A nanobody against a B30.2/SPRY domain, edit by edit

The surface this nanobody covers is made of loops and strands, with several tryptophans set among polar side chains. It belongs to a B30.2/SPRY domain-containing protein from Archelosauria. Nothing here is measured: the structures and the effects on binding are all computed predictions.

Target sequence: MAAQRLEVLSGRFVPQQRRFSSKDPLRRAASAPEPEAGWSLQTPYPPLAAHLLAVLRGSDSLRGYPKMKVYREKEDVILDPDTAHPSLTLSKDRRSMTATNTRLALANDPGRFDIYSCVLGSDGYTSGTHYWDVEVAGTGGWALGVTRESASRKGWFNFSPEQGTWAIQLSMGQYREVTAEWSPLDPPQGPSKIRVYLDYEGGVVCFYDADTMARIHTFTSSFKGKIYPFFWVWSVGTSLRLCPPATLQ

Starting nanobody: QVQLVESGGGLVQPGGSLRLSCAASGFTFDEYAMTWVRQAPGKGPEWIATILSTGGTTYADSTKGRFTISRDNAKNTLYLQMTSLKPEDTALYYCARLLGDGAPVHEYDYRGPGTQVTVSS

Co-folded model of the target and the binder:
């Protein structure tokens, strides 16, 4: 029975099944800059001005600016099995995670998610710019982004930037931000790969279609402490897969 | 085929109590988190409470302390015990199945037709 539609339970909004074009970068760009390869906070601007200018460049239509001359290789994100919720199955290479309807008999270690079917990357960041790519498919049942080391992992809580998690979700073909409102994002373009970009000092987490570099969503915040890659997969049988750097293949 | 059928609604005076039931069939009930949602006339759906397959519960602020969600896996039945009912609790109440036990508490894929609760003097 695949004809049922997913409904948002918040009472504020019924999921929109229409597509919005992500071709309106001005609306999305108003919140964050485009990442750029080799770009440094050591530009000729003062440090604060460079930080703010980098944020505003994305929002002020750096139209001729080459978006994604990224000269750094992406991060080799490996999943940390000690953080993984018991209903997630991780691949042997620790790059894939799959939601199941059975729970592994795992110790309830302090760092393990016990309610929400989440898992973190093994390495966290306290500075610099980082990005990684995640293969995605189908109609969803997942969220991905970053989370603060100090964010809750146990019991009932809401995921939101205020609670230390910055993520987007896909469920039943509808993209949403992971906030208290679960607000819809632009209609899906069907990306097969999503790039997560973290600028720690710039206070920015950006999400792109990794193949086209079209921007999906941006968060701005003041990061404190260590920031980890974050994954949440809840539809049984749904998987996400981290893409290693080309030099490791 | 997944079916959810609610019952136990009715007319009740303010301060009163009702117990709603939701009979589930067509799936392995004890493997899914279940939830109650209500919809008042002219308003969007409002999440009320969720119970995990493992028994953990969570409640919306508007009903916390007055409503209790529970389940009987042997009978494939979900319950909502409502007390201290107020006129603003008047709504059509649905049970719904979440996509998975570790899912967001307010995401579901199936719901029943609902049972009406009317709180009036």
């Amino acid at each position: 029975m695949a004809a049922q539609r997913l409904e948002v339970l918040s009472g504020r909004f019924v999921p929109q099944q229409r597509r919005f074009s992500s071709k309106d970068p001005l609306r999305r760009a108003a919140s964050a800059p485009e990442p750029e390869a080799g770009w440094s906070l050591q530009t000729p601007y003062p440090p604060l001005a460079a930080h703010l200018l980098a944020v505003l460049r994305g929002s002020d239509s750096l139209r001729g600016y080459p978006k994604m001359k990224v000269y750094r290789e992406k991060e080799d994100v490996i999943l940390d099995p000690d953080t993984a919720h018991p209903s997630l199955t991780l691949s042997k290479d620790r790059r894939s995670m799959t939601a199941t309807n059975t729970r592994l008999a795992l110790a309830n270690d302090p760092g393990r998610f016990d309610i929400y079917s989440c898992v973190l990357g093994s390495d966290g960041y306290t500075s610099g710019t980082h990005y990684w790519d995640v293969e995605v498919a189908g109609t969803g049942g997942w969220a991905l982004g970053v989370t603060r080391e100090s964010a809750s992992r146990k019991g009932w809580f809401n995921f939101s930037p205020e609670q230390g998690t910055w993520a987007i979700q896909l469920s039943m073909g509808q993209y949403r931000e992971v906030t208290a409102e679960w607000s819809p994002l632009d209609p899906p373009q069907g990306p097969s790969k999503i790039r997560v970009y973290l600028d720690y000092e710039g206070g920015v987490v950006c999400f792109y279609d990794a193949d086209t570099m079209a921007r999906i969503h941006t968060f701005t915040s003041s990061f404190k402490g260590k920031i980890y890659p974050f994954f949440w997969v809840w539809s049984v049988g749904t998987s996400l897969r981290l893409c290693p750097p080309a030099t490791l293949q | 085929q997944v079916q959810l059928v609610e019952s136990g609604g009715g007319l009740v005076q303010p301060g009163g109590s009702l117990r709603l039931s939701c009979a589930a069939s067509g799936f392995t009930f004890d493997e899914y988190a279940m939830t109650w949602v209500r919809q008042a006339p002219g308003k969007g759906p409002e999440w009320i409470a969720t119970i995990l397959s493992t028994g953990g519960t969570t409640y919306a602020d508007s009903t916390k302390g007055r409503f209790t969600i529970s389940r009987d896996n042997a009978k494939n039945t979900l319950y909502l015990q409502m007390t201290s009912l107020k006129p603003e609790d008047t709504a059509l109440y649905y049970c719904a199945r979440l996509l998975g036990d570790g899912a967001p508490v307010h995401e579901y894929d199936y719901r029943g037709p609902g049972t009406q609760v009317t709180v009036s003097s």

Numbering is sequential along each chain and follows no antibody scheme. At the start, the binder's CDR1 hydrogen-bonds to target Asn101, and its CDR2 lies against target Arg103, Ile115 and Trp156. CDR3 reaches target Trp156, Trp182, Trp232 and Trp234, among others, and its Asp101 forms a salt bridge with target Arg103. Each trial edits the best design so far, called the parent sequence.

Trial 1 makes p.Thr58Asn/p.His106Gly, which is predicted to benefit binding. In CDR2, Asn58 rests on target Trp156 as threonine did. In CDR3, Gly106 gives up the histidine's contacts with target Leu9 and Trp182, and the pose shifts. These contacts do not explain the gain, but both edits are carried forward.

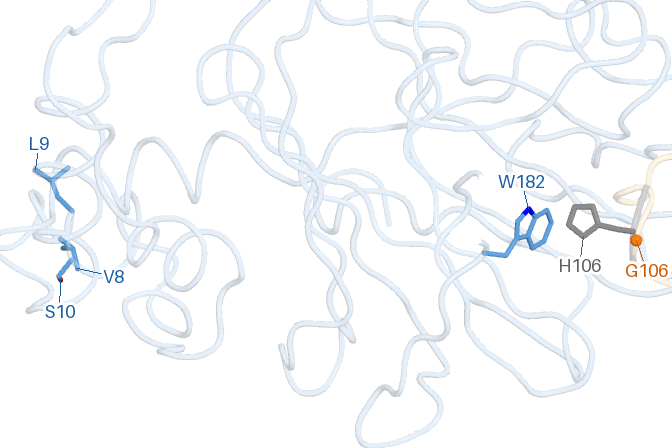
The p.His106Gly site, with the old side chain in gray, the new residue in orange, and target Val8, Leu9, Ser10 and Trp182 in blue. Dashes in these pictures mark polar contacts in a single prediction; the text counts only contacts that most of the models share.

In trial 2, p.Glu31Asp/p.Asn58Ile likely makes a far looser binder than the parent sequence. CDR1's Asp31 loses the hydrogen bond to target Asn101, perhaps because it is one carbon shorter than glutamate. Binder Ile58 still meets target Trp156 in a shifted pose. Either edit could be responsible, and neither is kept.

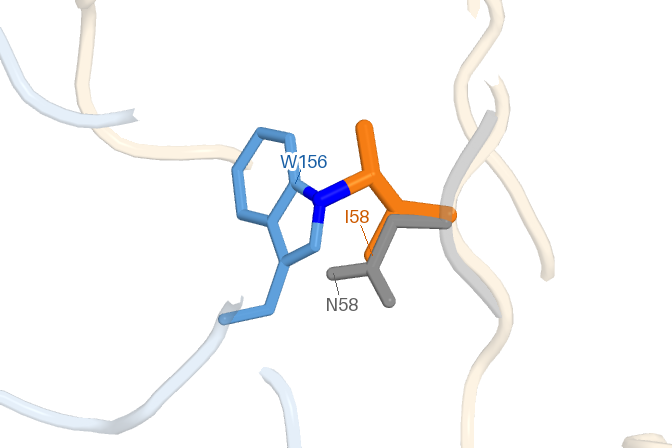
The p.Asn58Ile edit beside target Trp156, with the old binder laid onto the new pose.

For trial 3, p.Asn58Trp/p.Leu99Met, the prediction is weakened binding. Binder Trp58 stays against target Trp156, while CDR3's Met99 keeps leucine's contact with target Trp234 and adds Ser235. The pose shifts, possibly to accommodate the bulky tryptophan. The parent sequence stands.

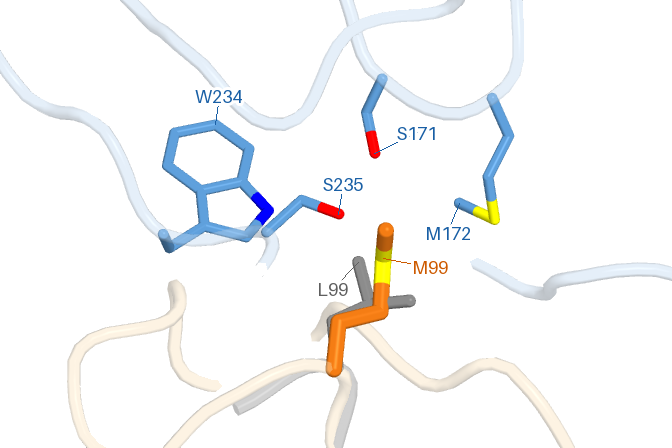
The p.Leu99Met edit near target Ser171, Met172, Trp234 and Ser235, with the old binder superimposed.

The p.Leu99Ser/p.Ala103Gly variant of trial 4 is expected to engage the target far less strongly than the parent sequence. Both original CDR3 residues touch target Trp234, and with both made smaller, the binder cannot be placed reliably. Lost packing or a floppier loop could be the cause, though the pair says little about either edit alone. It is dropped.

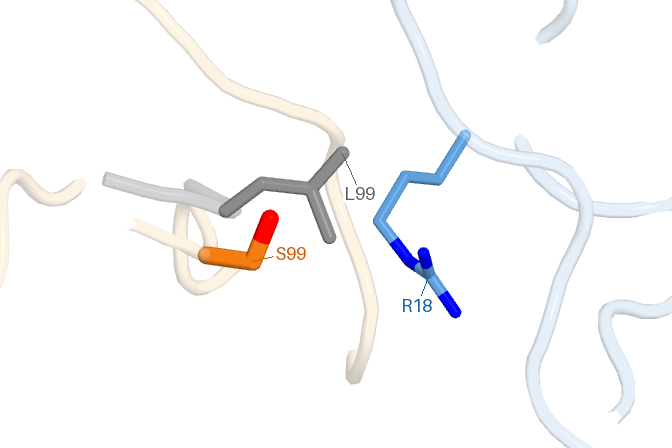
The p.Leu99Ser edit and target Arg18, with the old binder superimposed.

Trial 5 brings p.Gly56Ser/p.Gly106His, and the variant is predicted to associate far more readily. In CDR2, Gly56 only grazes target Trp156, whereas Ser56 hydrogen-bonds to it. The restored binder His106 lies against target Trp182, where glycine had no lasting partner. The pose shifts, and binder Glu107 gains contact with target Trp234. The new bond and the ring packing may both help, and this variant becomes the parent sequence.

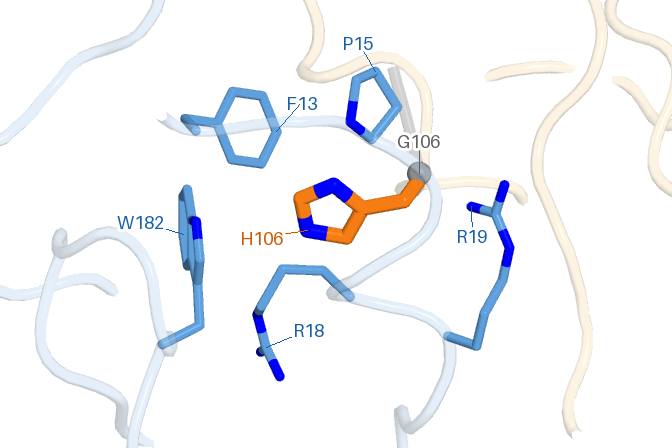
The p.Gly106His edit with target Phe13, Pro15, Arg18, Arg19 and Trp182, and the old binder superimposed.

In trial 6, p.Ser56Leu/p.Pro104Phe is computed to be highly detrimental to binding. No dependable pose emerges, so any explanation is tentative. Leucine lacks the hydroxyl that binder Ser56 offers target Trp156, and phenylalanine may be too large for the spot where CDR3's compact proline meets target Trp232 and Trp234. Both edits are discarded.

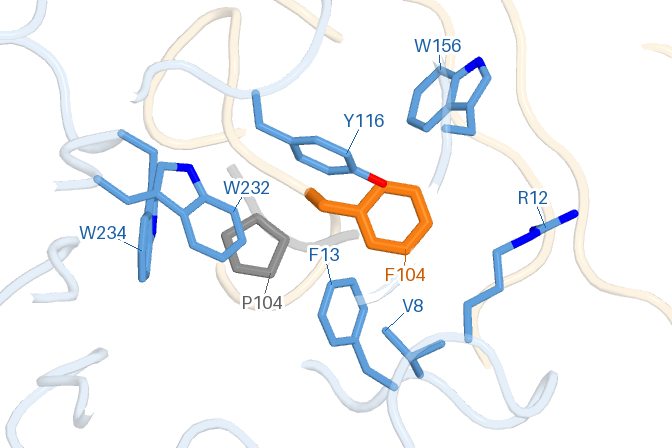
The p.Pro104Phe edit with target Val8, Arg12, Phe13, Tyr116, Trp156, Trp232 and Trp234.

Trial 7, p.Thr57Ala/p.Gly102Asn, likely gives a much looser binder, and its placement is uncertain. In the parent sequence, CDR2's Thr57 hydrogen-bonds through its backbone to target Trp156, and CDR3's Gly102 does the same with target Ser117 and Trp232. Alanine could in principle keep the first bond, while a side chain at binder position 102 may obstruct the backbone's close approach. Neither edit is kept.

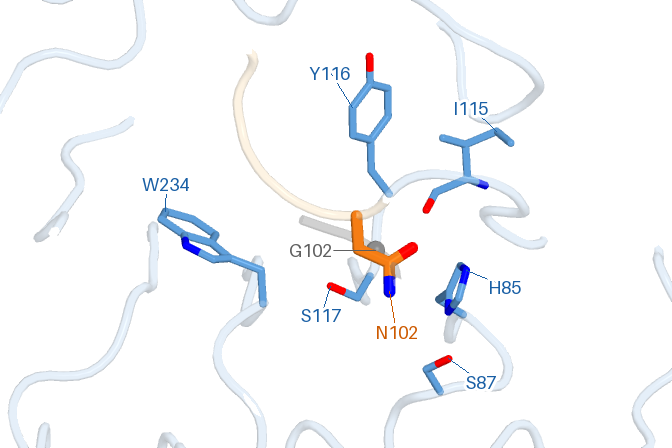
The p.Gly102Asn edit with target His85, Ser87, Ile115, Tyr116, Ser117 and Trp234.

For trial 8, p.Thr50Ile/p.Thr57Ser, predicted binding is about unchanged. In a shifted pose, CDR2's Ile50 settles against target Trp156, which threonine only brushed, and binder Ser57 keeps the backbone hydrogen bond to that residue. A backbone bond can survive a change of side chain, which may explain the tolerance. The parent sequence stays.

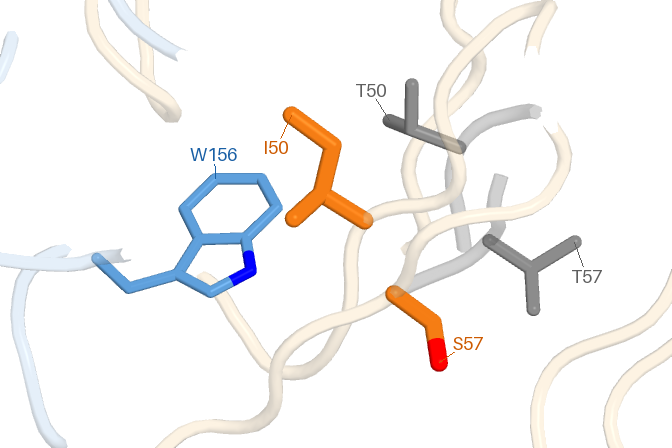
The p.Thr50Ile/p.Thr57Ser edits beside target Trp156.

The p.Ser56Val/p.Ala103Val variant of trial 9 is modelled to engage the target far less strongly, with no trustworthy pose. Valine cannot supply the side-chain hydrogen bond from binder Ser56 to target Trp156, and its branching may crowd target Trp234 where binder Ala103 fits. The pair is set aside.

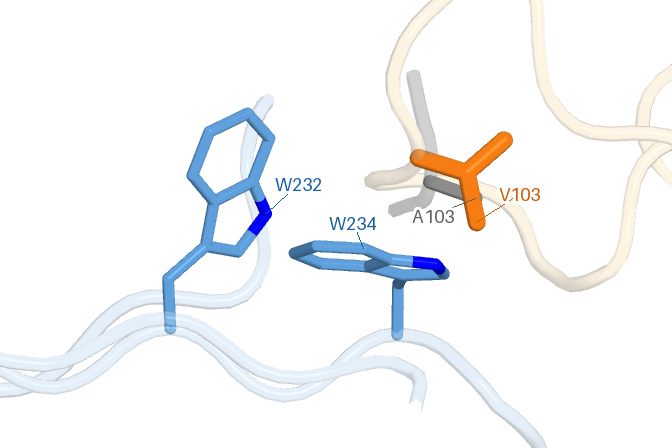
The p.Ala103Val edit with target Trp232 and Trp234.

Trial 10 introduces p.Glu31Asp/p.Asn58Phe, and the variant is expected to associate far less readily. Binder Asp31 again loses target Asn101. Binder Phe58 touches target Ile115 as well as Trp156, but in the shifted pose binder Leu52 leaves both and Ser56 loses its hydrogen bond. New contacts from binder Trp47 and Thr50 to target Trp156, and from binder Glu107 to target Gln169, apparently do not compensate. Neither edit is retained.

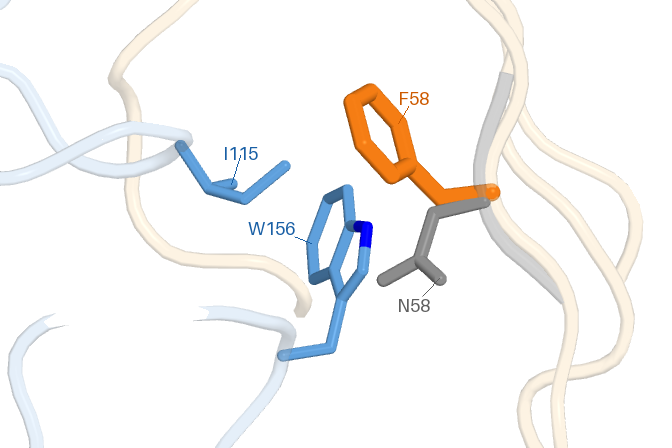
The p.Asn58Phe edit near target Ile115 and Trp156, with the old binder superimposed.

In trial 11, p.Thr50Gln/p.Gly100Ser is predicted to be strongly detrimental. Binder Gln50 makes fuller contact with target Trp156 than threonine does. CDR3's Ser100 hydrogen-bonds to the backbone of target Trp234, where glycine only skimmed Trp234 and Val236. However, the pose shifts and binder Glu31 loses its bond to target Asn101, so the local gains may cost more elsewhere. Both edits are dropped.

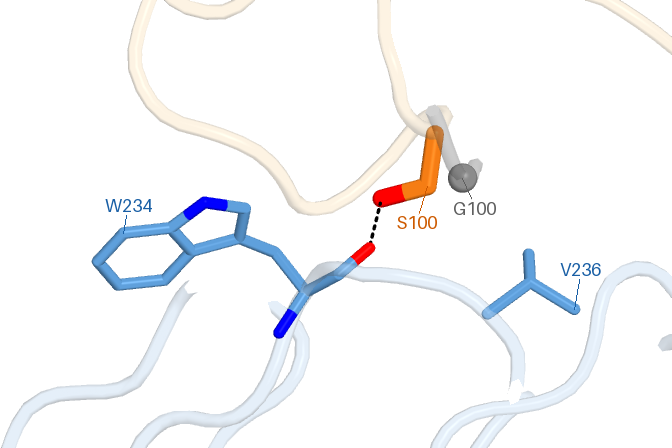
The p.Gly100Ser edit beside target Trp234 and Val236.

Trial 12, p.Glu31Arg/p.Asn58Ile, likely loosens binding greatly. Binder Arg31 still touches target Asn101 but lacks glutamate's hydrogen bond. Binder Ile58 adds target Ile115 to its Trp156 contact, while the pose shifts and binder Thr57 loses its backbone bond to that tryptophan. Exchanging these hydrogen bonds for packing looks like a poor trade, and the parent sequence stands.

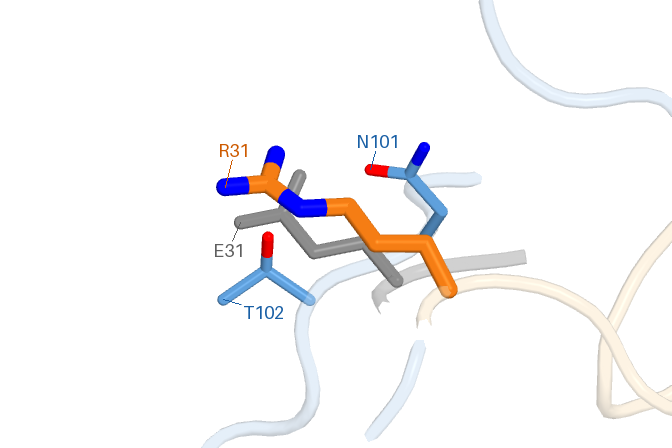
The p.Glu31Arg edit near target Asn101 and Thr102.

For trial 13, p.Glu31Tyr/p.His106Leu, the prediction is much weaker binding, in a different pose. Binder position 31 moves from target Asn101 to Met172, and binder position 106 from target Trp182 to Leu6. The more hydrophobic replacements seem unable to hold the earlier arrangement, and neither is kept.

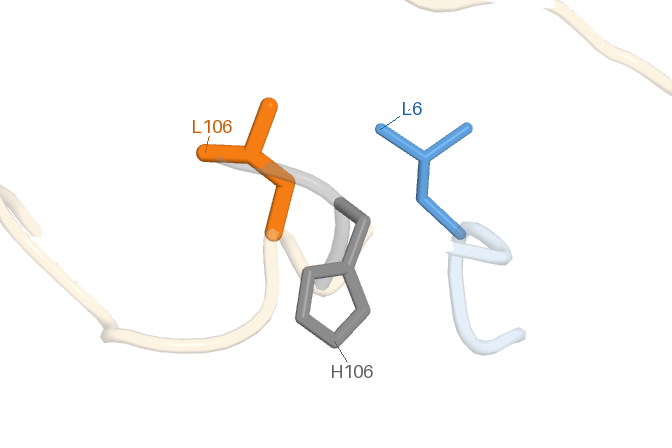
The p.His106Leu edit beside target Leu6, with the old binder superimposed.

The p.Ala33Gly/p.Leu99Ser variant of trial 14 is predicted to engage the target more strongly than the parent sequence. CDR1's position 33 has no stable target contact before or after. Binder Ser99 trades leucine's packing against target Met172 and Trp234 for Ser235, keeping a backbone hydrogen bond with target Val236. The pose shifts and binder Tyr32 gains target Asn101, so the smaller residues may let the loops settle. Both edits are carried forward. The contrast with trial 4 suggests that p.Ala103Gly or the different background mattered there.

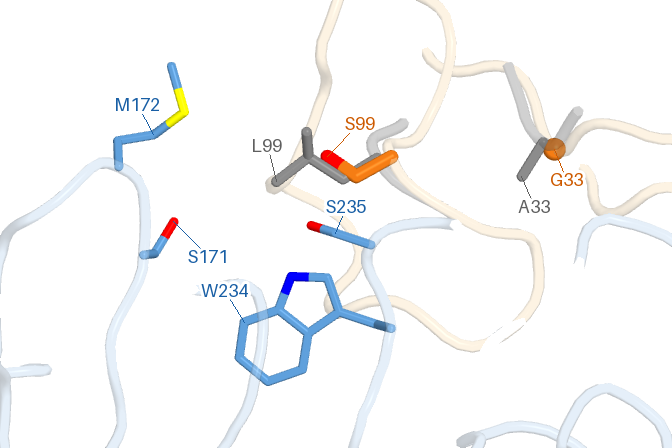
The p.Ala33Gly/p.Leu99Ser edits with target Ser171, Met172, Trp234 and Ser235.

Trial 15 makes p.Ala103Ile/p.Glu107Tyr, and the variant is expected to associate far less readily. Binder Ile103 still meets target Trp234. CDR3's Tyr107 replaces glutamate's hydrogen bond to target Ser171 with one to Gln169, and spreads from target Trp234 onto Val8, Ser171 and Trp182. The added bulk may displace the loops, since binder Tyr32 leaves target Asn101 and binder Ser99 leaves target Ser235. Both edits are discarded.

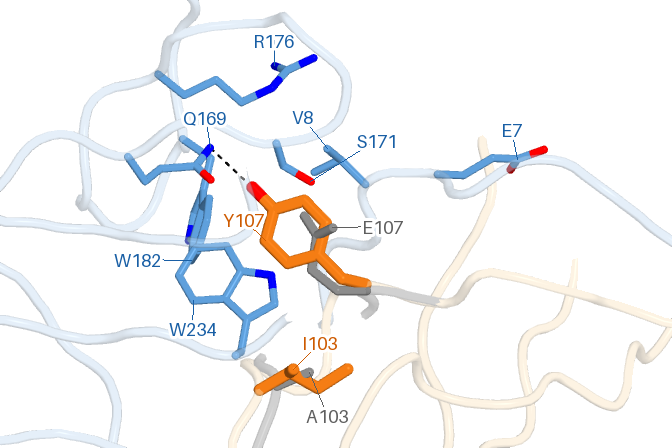
The p.Ala103Ile/p.Glu107Tyr edits with target Val8, Gln169, Ser171, Trp182 and Trp234, and the old binder superimposed.

The best design overall is that of trial 14, which differs from the start by p.Ala33Gly/p.Gly56Ser/p.Thr58Asn/p.Leu99Ser. It is predicted to bind far better than the start, and its interface is modelled with confidence.

Final sequence: QVQLVESGGGLVQPGGSLRLSCAASGFTFDEYGMTWVRQAPGKGPEWIATILSTGSTNYADSTKGRFTISRDNAKNTLYLQMTSLKPEDTALYYCARLSGDGAPVHEYDYRGPGTQVTVSS

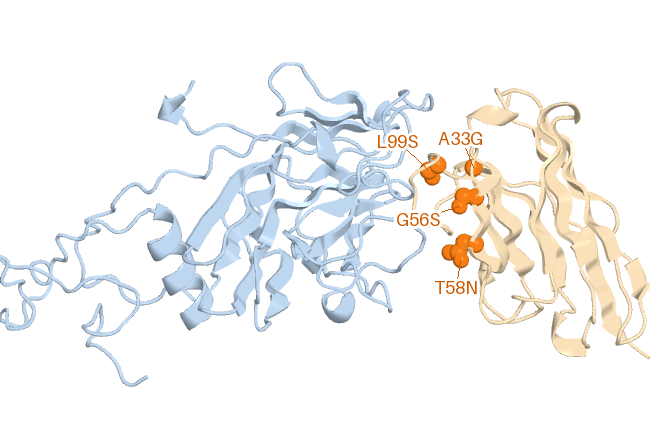
The whole final complex, with the target in pale blue, the binder in pale orange, and side chains that differ from the start as orange spheres.

The predictions favor a binder that fits compact residues around the target's tryptophans and secures them with polar contacts. Target Trp156 takes packing from binder Leu52, Asn58 and Val105, and hydrogen bonds from Ser56 and the Thr57 backbone. In CDR3, the favored set is a small Ser99 by target Ser235 and Val236, Gly102 at target Ser117 and Trp232, Ala103 and Pro104 on target Trp234, and the His106 ring on target Trp182. The binder's acidic Glu31, Asp101 and Glu107 pair with target Asn101, Arg103 and Ser171, respectively.

Because the edits come in pairs, lessons about single positions remain inferences. With that caution, the predictions disfavor replacing binder Glu31, placing hydrophobic side chains at binder positions 56 and 58, and enlarging positions 100, 102 to 104, or 107. They favor preserving the existing hydrogen bonds over adding bulk to gain contact.